Tuning a helical minibinder against a bacterial DUF1572 protein

The target was a bacterial DUF1572 domain-containing protein, with this sequence: MSQITEAQFFHHESPGDNSIAIIYKHVSGNMISRWTDFLTTDGEKPSRNRDPEFLILESDTYESLVSKWNKAWRILFATLRSLESEDLVLMVKIRGENLSVLQAISRQMTHYAYHVGQIVYAAKHLSGSKWNSLSIPVGNSAEFNKSPSKYIDK

The starting minibinder had 68 residues: MTKEERFEKLQEIAKKFSEANLSLKERIEYGFMISYLATAIVFVNDGYDDSEYYDKRLEELLEELENK

A model of the two together, with the target as the first chain:
Amino acid sequence: MSQITEAQFFHHESPGDNSIAIIYKHVSGNMISRWTDFLTTDGEKPSRNRDPEFLILESDTYESLVSKWNKAWRILFATLRSLESEDLVLMVKIRGENLSVLQAISRQMTHYAYHVGQIVYAAKHLSGSKWNSLSIPVGNSAEFNKSPSKYIDK
Amino acid sequence: MTKEERFEKLQEIAKKFSEANLSLKERIEYGFMISYLATAIVFVNDGYDDSEYYDKRLEELLEELENK
């Protein structure tokens, strides 16, 4: 079974679909914003620039997006380790809306699980045979013509 | 570990997680860890030499859940 390629990481399946790269970018931006200084600042930081999270910029490489992803998760787990059970009833804000710590955790757990499901599904689909028989991955047309069977078999 | 073996272990972990008697803190921490590991082990590329780290974390999580 092959890994996904860098081209597949940036691939859009259909108009209006987010690539895996876009999902990484959006979730990383959300996670860093929510969990940095979690108990003392609003979960939507003024420094967060949400709209570009849905665009691939020239500075966005596979390596830079994976690095930001891993940084975001480290911030989340550091925050969770710092919480005591008594903290779960404290109040925090996200875009000015009051939530308990437990409610904020639940909201973000649901949000991230949804996007992880999208990522895993897209990666399984891209590495599977079906969509490879319908289209050629971005940037790989010459390679596909040489080895078409690797895009069909799993 | 192969990609198929990683997916099989993730499915086993998800099952153990759903069956385990976990504290609220454990359920929160393991829930997020499952999400993180699911994406990390799916996208191990030749240019990123981190598969041993993620495979170790996957095995550790399964062992921890088995003791619950």

The site was a largely hydrophobic surface formed by the target's helices. It included the aromatic rings of Trp69, Trp73, Phe77 and Tyr112, along with Leu80, Ile105, Met109, Val116 and Ala123. The binder laid its second helix along this surface. All structures and binding effects described here were predicted by computer, not measured at the bench. Each design was compared with the reference, meaning the best design up to that point.

The first mutation, V42A, shortened a valine in the binder's second helix that rested on the target's Ala123. The design was a poorer predicted binder and was dropped. Its placement on the target was too uncertain to read contacts from, but losing two methyl groups may have left a gap.

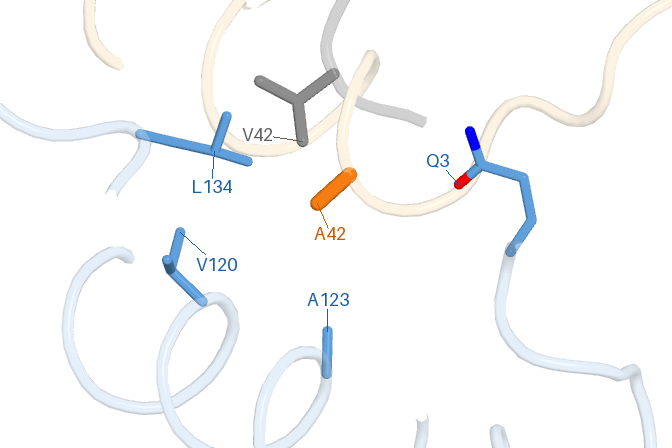
V42A, with the old side chain in gray, the new one in orange, and target residues including Val120 and Ala123 in blue. Only one of the repeated predictions is pictured each time, with dashes for its possible hydrogen bonds; a bond that most other predictions lack is treated as absent in the text.

D46N removed the charge from a binder loop aspartate that had no consistent contact with the target. Predicted affinity was about the same, and the starting design remained the reference. The asparagine only grazed the target's Glu6 and Tyr62, and binder Lys3 lost its hydrogen bond to target Ser127 at no evident cost.

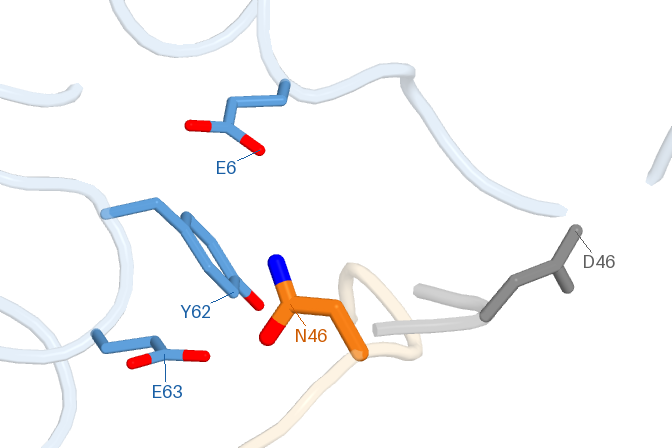
D46N near target Glu6, Tyr62 and Glu63, with the old binder overlaid on the new pose.

S35L replaced a second-helix serine that just reached the target's Trp73, Ala113 and Val116. Predicted affinity was higher, and this design became the reference. The leucine settled against target Tyr112, Ala113 and Val116, although binder Ile28 lost contact with target Met109. Leucine probably filled a hydrophobic space that the small, polar serine had left open.

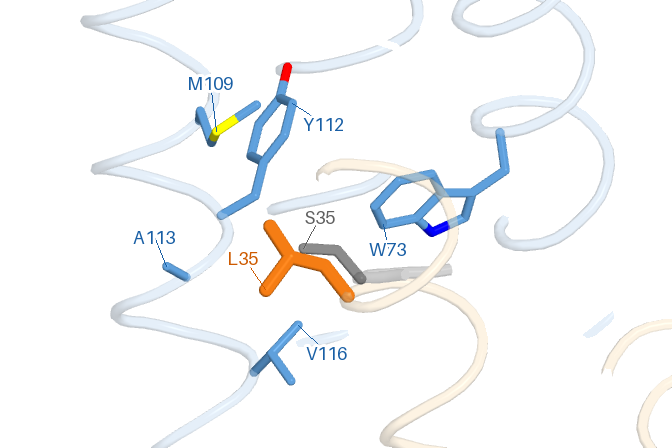
S35L among target residues including Tyr112, Ala113 and Val116.

E29I+M33Y changed two residues a turn apart on the same helix, a glutamate lying against target Leu80 and a methionine against target Phe77. The pair made a better predicted binder, and both were kept. Ile29 touched the target's Leu80 and Arg81, Tyr33 stayed on Phe77, and binder Phe43 gained contact with target Ile20. An uncharged side chain beside leucine and a ring beside phenylalanine are both plausible gains, but neither was tested alone.

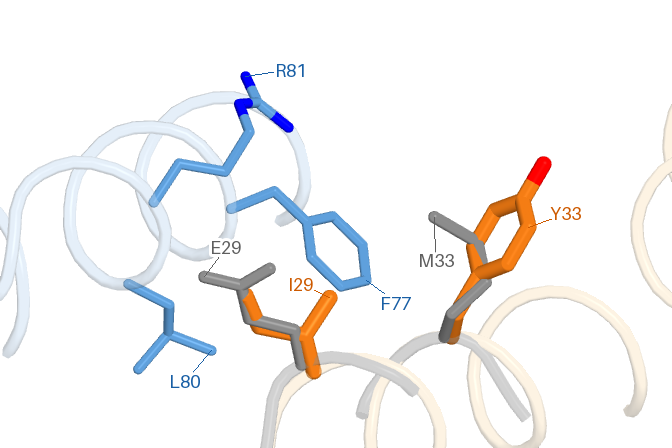
E29I+M33Y beside target Phe77, Leu80 and Arg81.

I28F put a ring in place of a second-helix isoleucine that touched the target's Leu80 and Ile105. Predicted affinity hardly moved, so isoleucine stayed. The phenylalanine kept Ile105 and reached target Leu102 and Met109 while giving up Leu80, apparently an even trade.

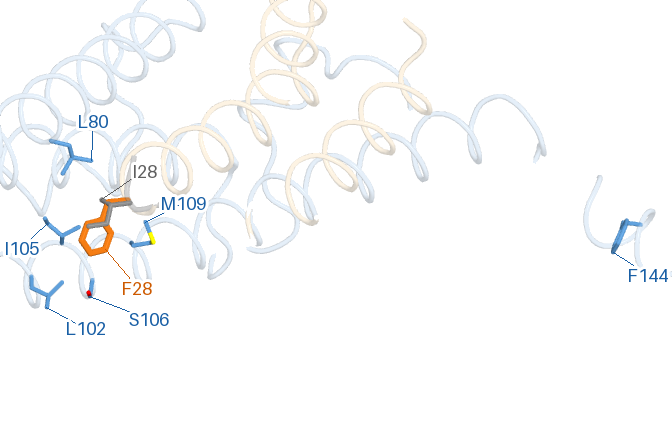
I28F with target residues including Leu80, Leu102, Ile105 and Met109.

Q11K+D50E altered residues in the binder's first and third helices, neither in regular contact with the target. The design was a comparable predicted binder and was not adopted. Neither new side chain engaged the target, which likely explains the lack of effect.

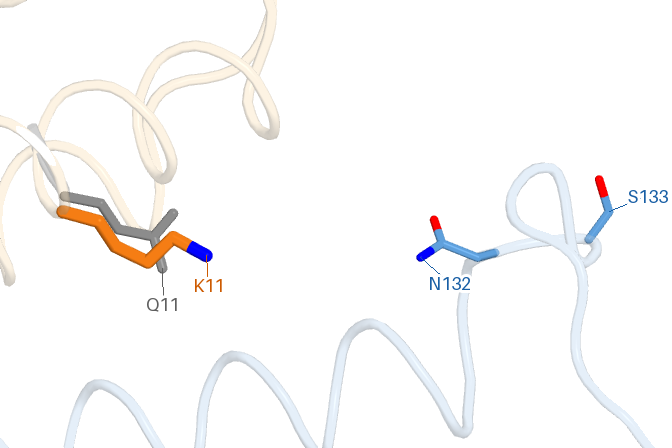
Q11K near target Asn132 and Ser133.

Q11K+Y36M paired the same lysine with a second-helix mutation. Binder Tyr36 lay against the target's Trp73 and Phe77 and hydrogen-bonded to its Asn70. Predicted affinity was far lower, and the reference stood. Met36 still touched both rings but lost the hydrogen bond, while Lys11 stayed out of contact. New contacts from binder Tyr48 to target Tyr62 and binder Tyr54 to Asn70 did not compensate. Losing the tyrosine was the likelier cause, though this design did not isolate it.

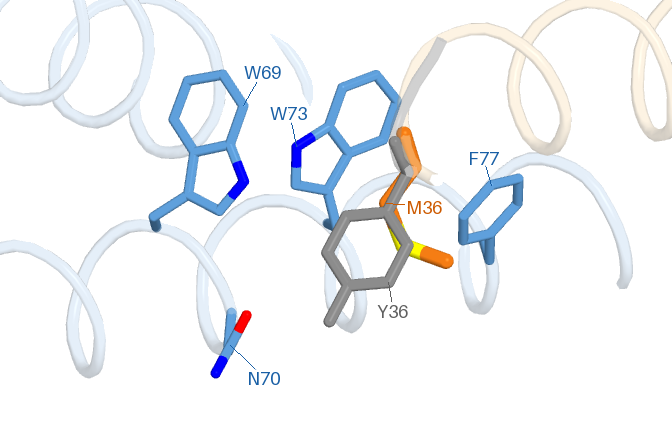
Y36M beside target Trp69, Asn70, Trp73 and Phe77.

K3R+T39V changed a first-helix lysine, which by now had no stable target contact, and a second-helix threonine set among target Trp69, Val116 and Ile119. This was a better predicted binder and became the reference. Arg3 hydrogen-bonded to the backbone of target Ser2 and leaned on the adjacent Gln3. Val39 kept the threonine's partners and added target Tyr24. Swapping a hydroxyl for a methyl should suit that hydrophobic pocket, but either mutation could have supplied the gain.

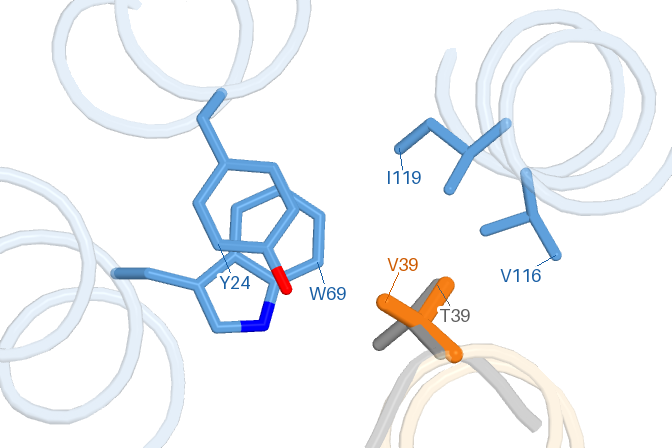
T39V among target Tyr24, Trp69, Val116 and Ile119.

L24V+F32I shrank two second-helix residues. Leu24 touched target Leu88, while Phe32 sat in a pocket lined by the target's Trp73, Leu76, Phe77, Leu80, Ile105, Gln108, Met109 and Tyr112. Predicted affinity was lower, and neither mutation was kept. Val24 still reached Leu88, but Ile32 lost Ile105, Gln108 and Tyr112. The binder also shifted, and its Arg3 lost the backbone hydrogen bond. An underfilled pocket is a reasonable explanation, although L24V may have contributed.

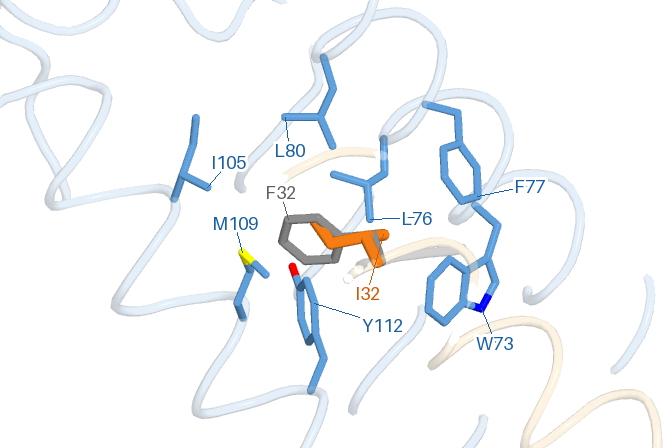
F32I with target residues including Trp73, Phe77, Ile105 and Tyr112.

F7Y+Y36D changed a first-helix phenylalanine that brushed target Val120, Asn132 and Leu134, together with the tyrosine resting on target Trp73 and Phe77. The result was a poorer predicted binder, which was set aside. Tyr7 only skimmed target Lys124, Asp36 kept just Trp73, and binder Leu10 parted from Leu134. A short, charged side chain was probably a poor match for the aromatic patch, though the two effects could not be separated.

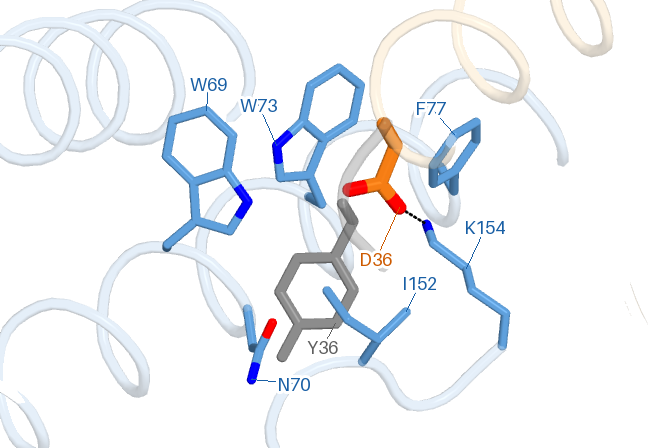
Y36D near target residues including Asn70, Trp73 and Phe77.

Y36M was then made alone, again replacing the ring that lay on target Trp73 and Phe77. It gave a far poorer predicted binder and was discarded. The binder took a different pose, with the methionine against target Trp73, Leu76, Phe77, Leu80 and Met109, all of which lined the pocket for binder Phe32 in the reference. This suggests that the tyrosine helped hold the helix in position, and it shows that a residue can gain neighbors without improving the design.

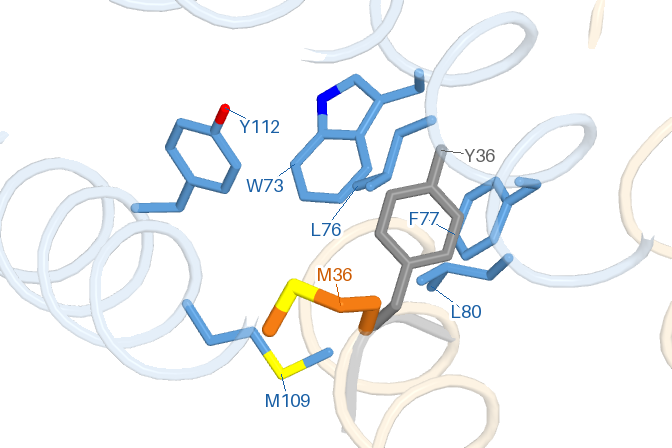
Y36M with target residues including Trp73, Phe77 and Met109, and the old binder overlaid on the new pose.

F32W+F43W enlarged two second-helix rings, Phe32 in its pocket and Phe43 against the target's Ile4, Phe9 and Tyr24. Predicted affinity was much lower, so both phenylalanines stayed. Trp32 kept most of the pocket but lost target Ile105, while Trp43 touched target Phe9 and Ile20 and hydrogen-bonded to Tyr24. Binder Leu35 also lost target Tyr112, and binder Leu10 lost target Leu134. Extra bulk at one or both positions may have disturbed the surrounding fit.

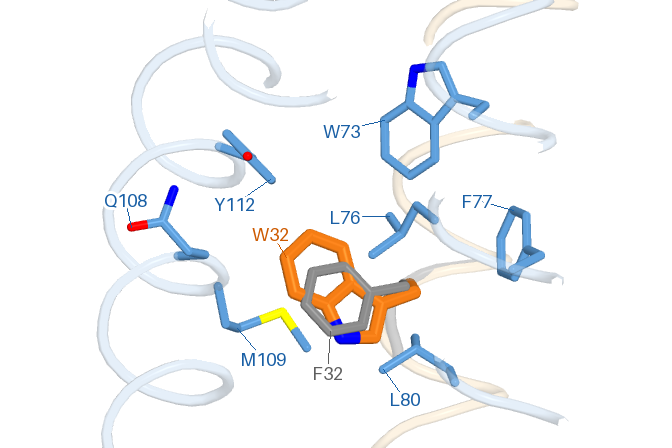
F32W among target residues including Trp73, Phe77, Met109 and Tyr112.

Q11K was next tried by itself, in a reference where binder Gln11 now rested on target Leu134. Predicted affinity was essentially unchanged, and glutamine was retained. The lysine made no lasting contact, so the glutamine's contact was probably worth little.

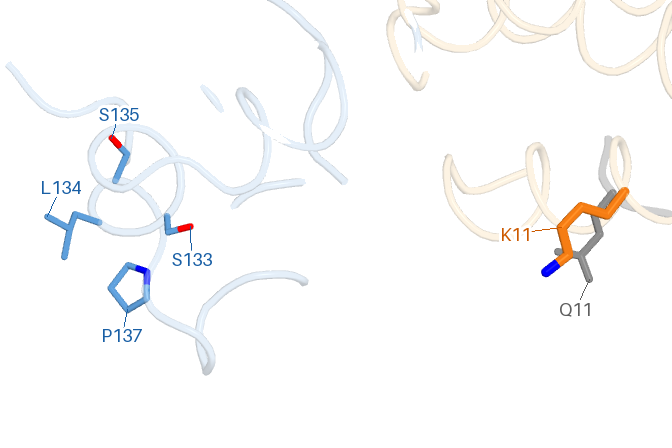
Q11K near target Ser133, Leu134, Ser135 and Pro137.

F32Y+L35Y put tyrosines in place of the pocket phenylalanine and the leucine on target Tyr112, Ala113 and Val116. This design was a poorer predicted binder and went no further. Tyr32 hydrogen-bonded to the backbone of target Ile105 and Met109. Tyr35 touched Met109 and Ala113 but lost Tyr112 and Val116, and binder Asn45 no longer nestled against target Gln3. The new bonds may not have repaid the cost of burying a hydroxyl, or the ring at position 35 may have fitted less well than leucine.

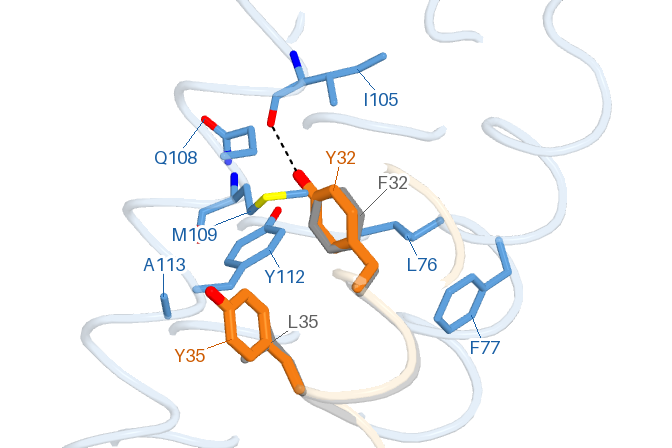
F32Y+L35Y with target residues including Ile105, Met109, Tyr112 and Ala113.

A38K lengthened a second-helix alanine in glancing contact with target Val116, Val120 and Leu134. Predicted affinity stayed level, leaving the reference in place. The lysine lay against Val116, while binder Tyr36 lost target Phe77, so a small gain and a small loss may have cancelled.

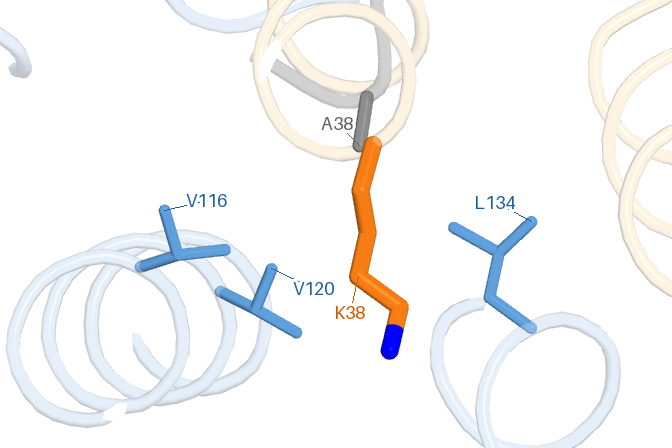
A38K beside target Val116, Val120 and Leu134.

F7V+A38K combined that mutation with a smaller replacement for binder Phe7, which lightly touched target Val120, Asn132 and Leu134. There was no clear change in predicted affinity, and neither mutation was carried forward. Val7 had no regular contact, and Lys38 again met Val116. The binder's Leu10 and Tyr36 lost Leu134 and Phe77, respectively. The ring at position 7 appeared dispensable in this setting.

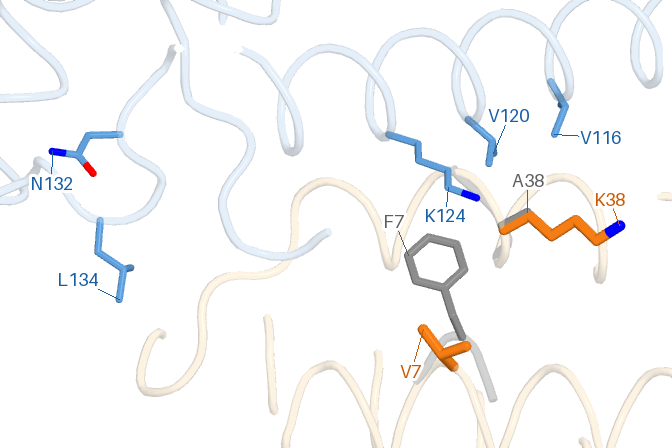
F7V+A38K near target residues including Val116, Val120 and Leu134.

Y33V+Y36F changed two binder tyrosines that both lay on target Phe77, with Tyr36 also on target Trp73. Predicted affinity was lower, and the reference held. Both replacements kept those partners, though binder Leu10 lost target Leu134. The contacts do not readily explain the drop, which could reflect the smaller side chain at 33, the missing hydroxyl at 36, or both.

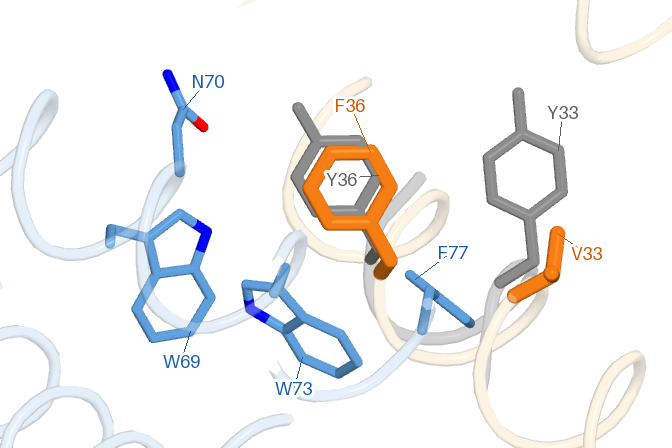
Y33V+Y36F beside target Trp69, Asn70, Trp73 and Phe77.

The best design overall carried K3R+E29I+M33Y+S35L+T39V. It was a far better predicted binder than the start, and its interface was modelled with confidence.

Its sequence was: MTREERFEKLQEIAKKFSEANLSLKERIIYGFYILYLAVAIVFVNDGYDDSEYYDKRLEELLEELENK

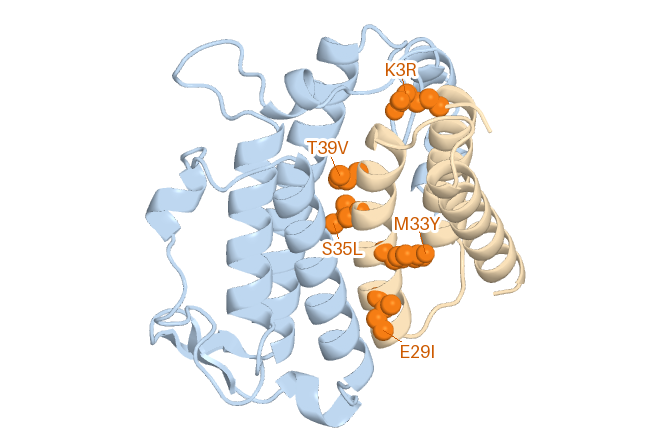
The final complex, with the target in pale blue, the binder in pale orange, and side chains that differ from the start as orange spheres.

Against this target, the predictions favored a continuous, closely fitted hydrophobic face on the binder's second helix. At its center were Phe32 in the pocket between target Phe77 and Met109, Tyr36 on target Trp73 and Phe77, and Leu35 on target Tyr112, Ala113 and Val116. Farther along, binder position 42 did better with valine than alanine, and Phe43 met the target's Phe9 and Tyr24. The binder's Ile29, Tyr33 and Val39 extended this face and its Arg3 added a hydrogen bond at the edge, though these gains were seen only in pairs.

The predictions most clearly disfavored methionine at binder position 36. Designs with aspartate or phenylalanine there, or with a smaller, larger or more polar residue at 32, also fared worse, each alongside a second mutation. Position 28 accepted either isoleucine or phenylalanine, and changing the charge at peripheral positions 11, 38 and 46 offered no predicted benefit.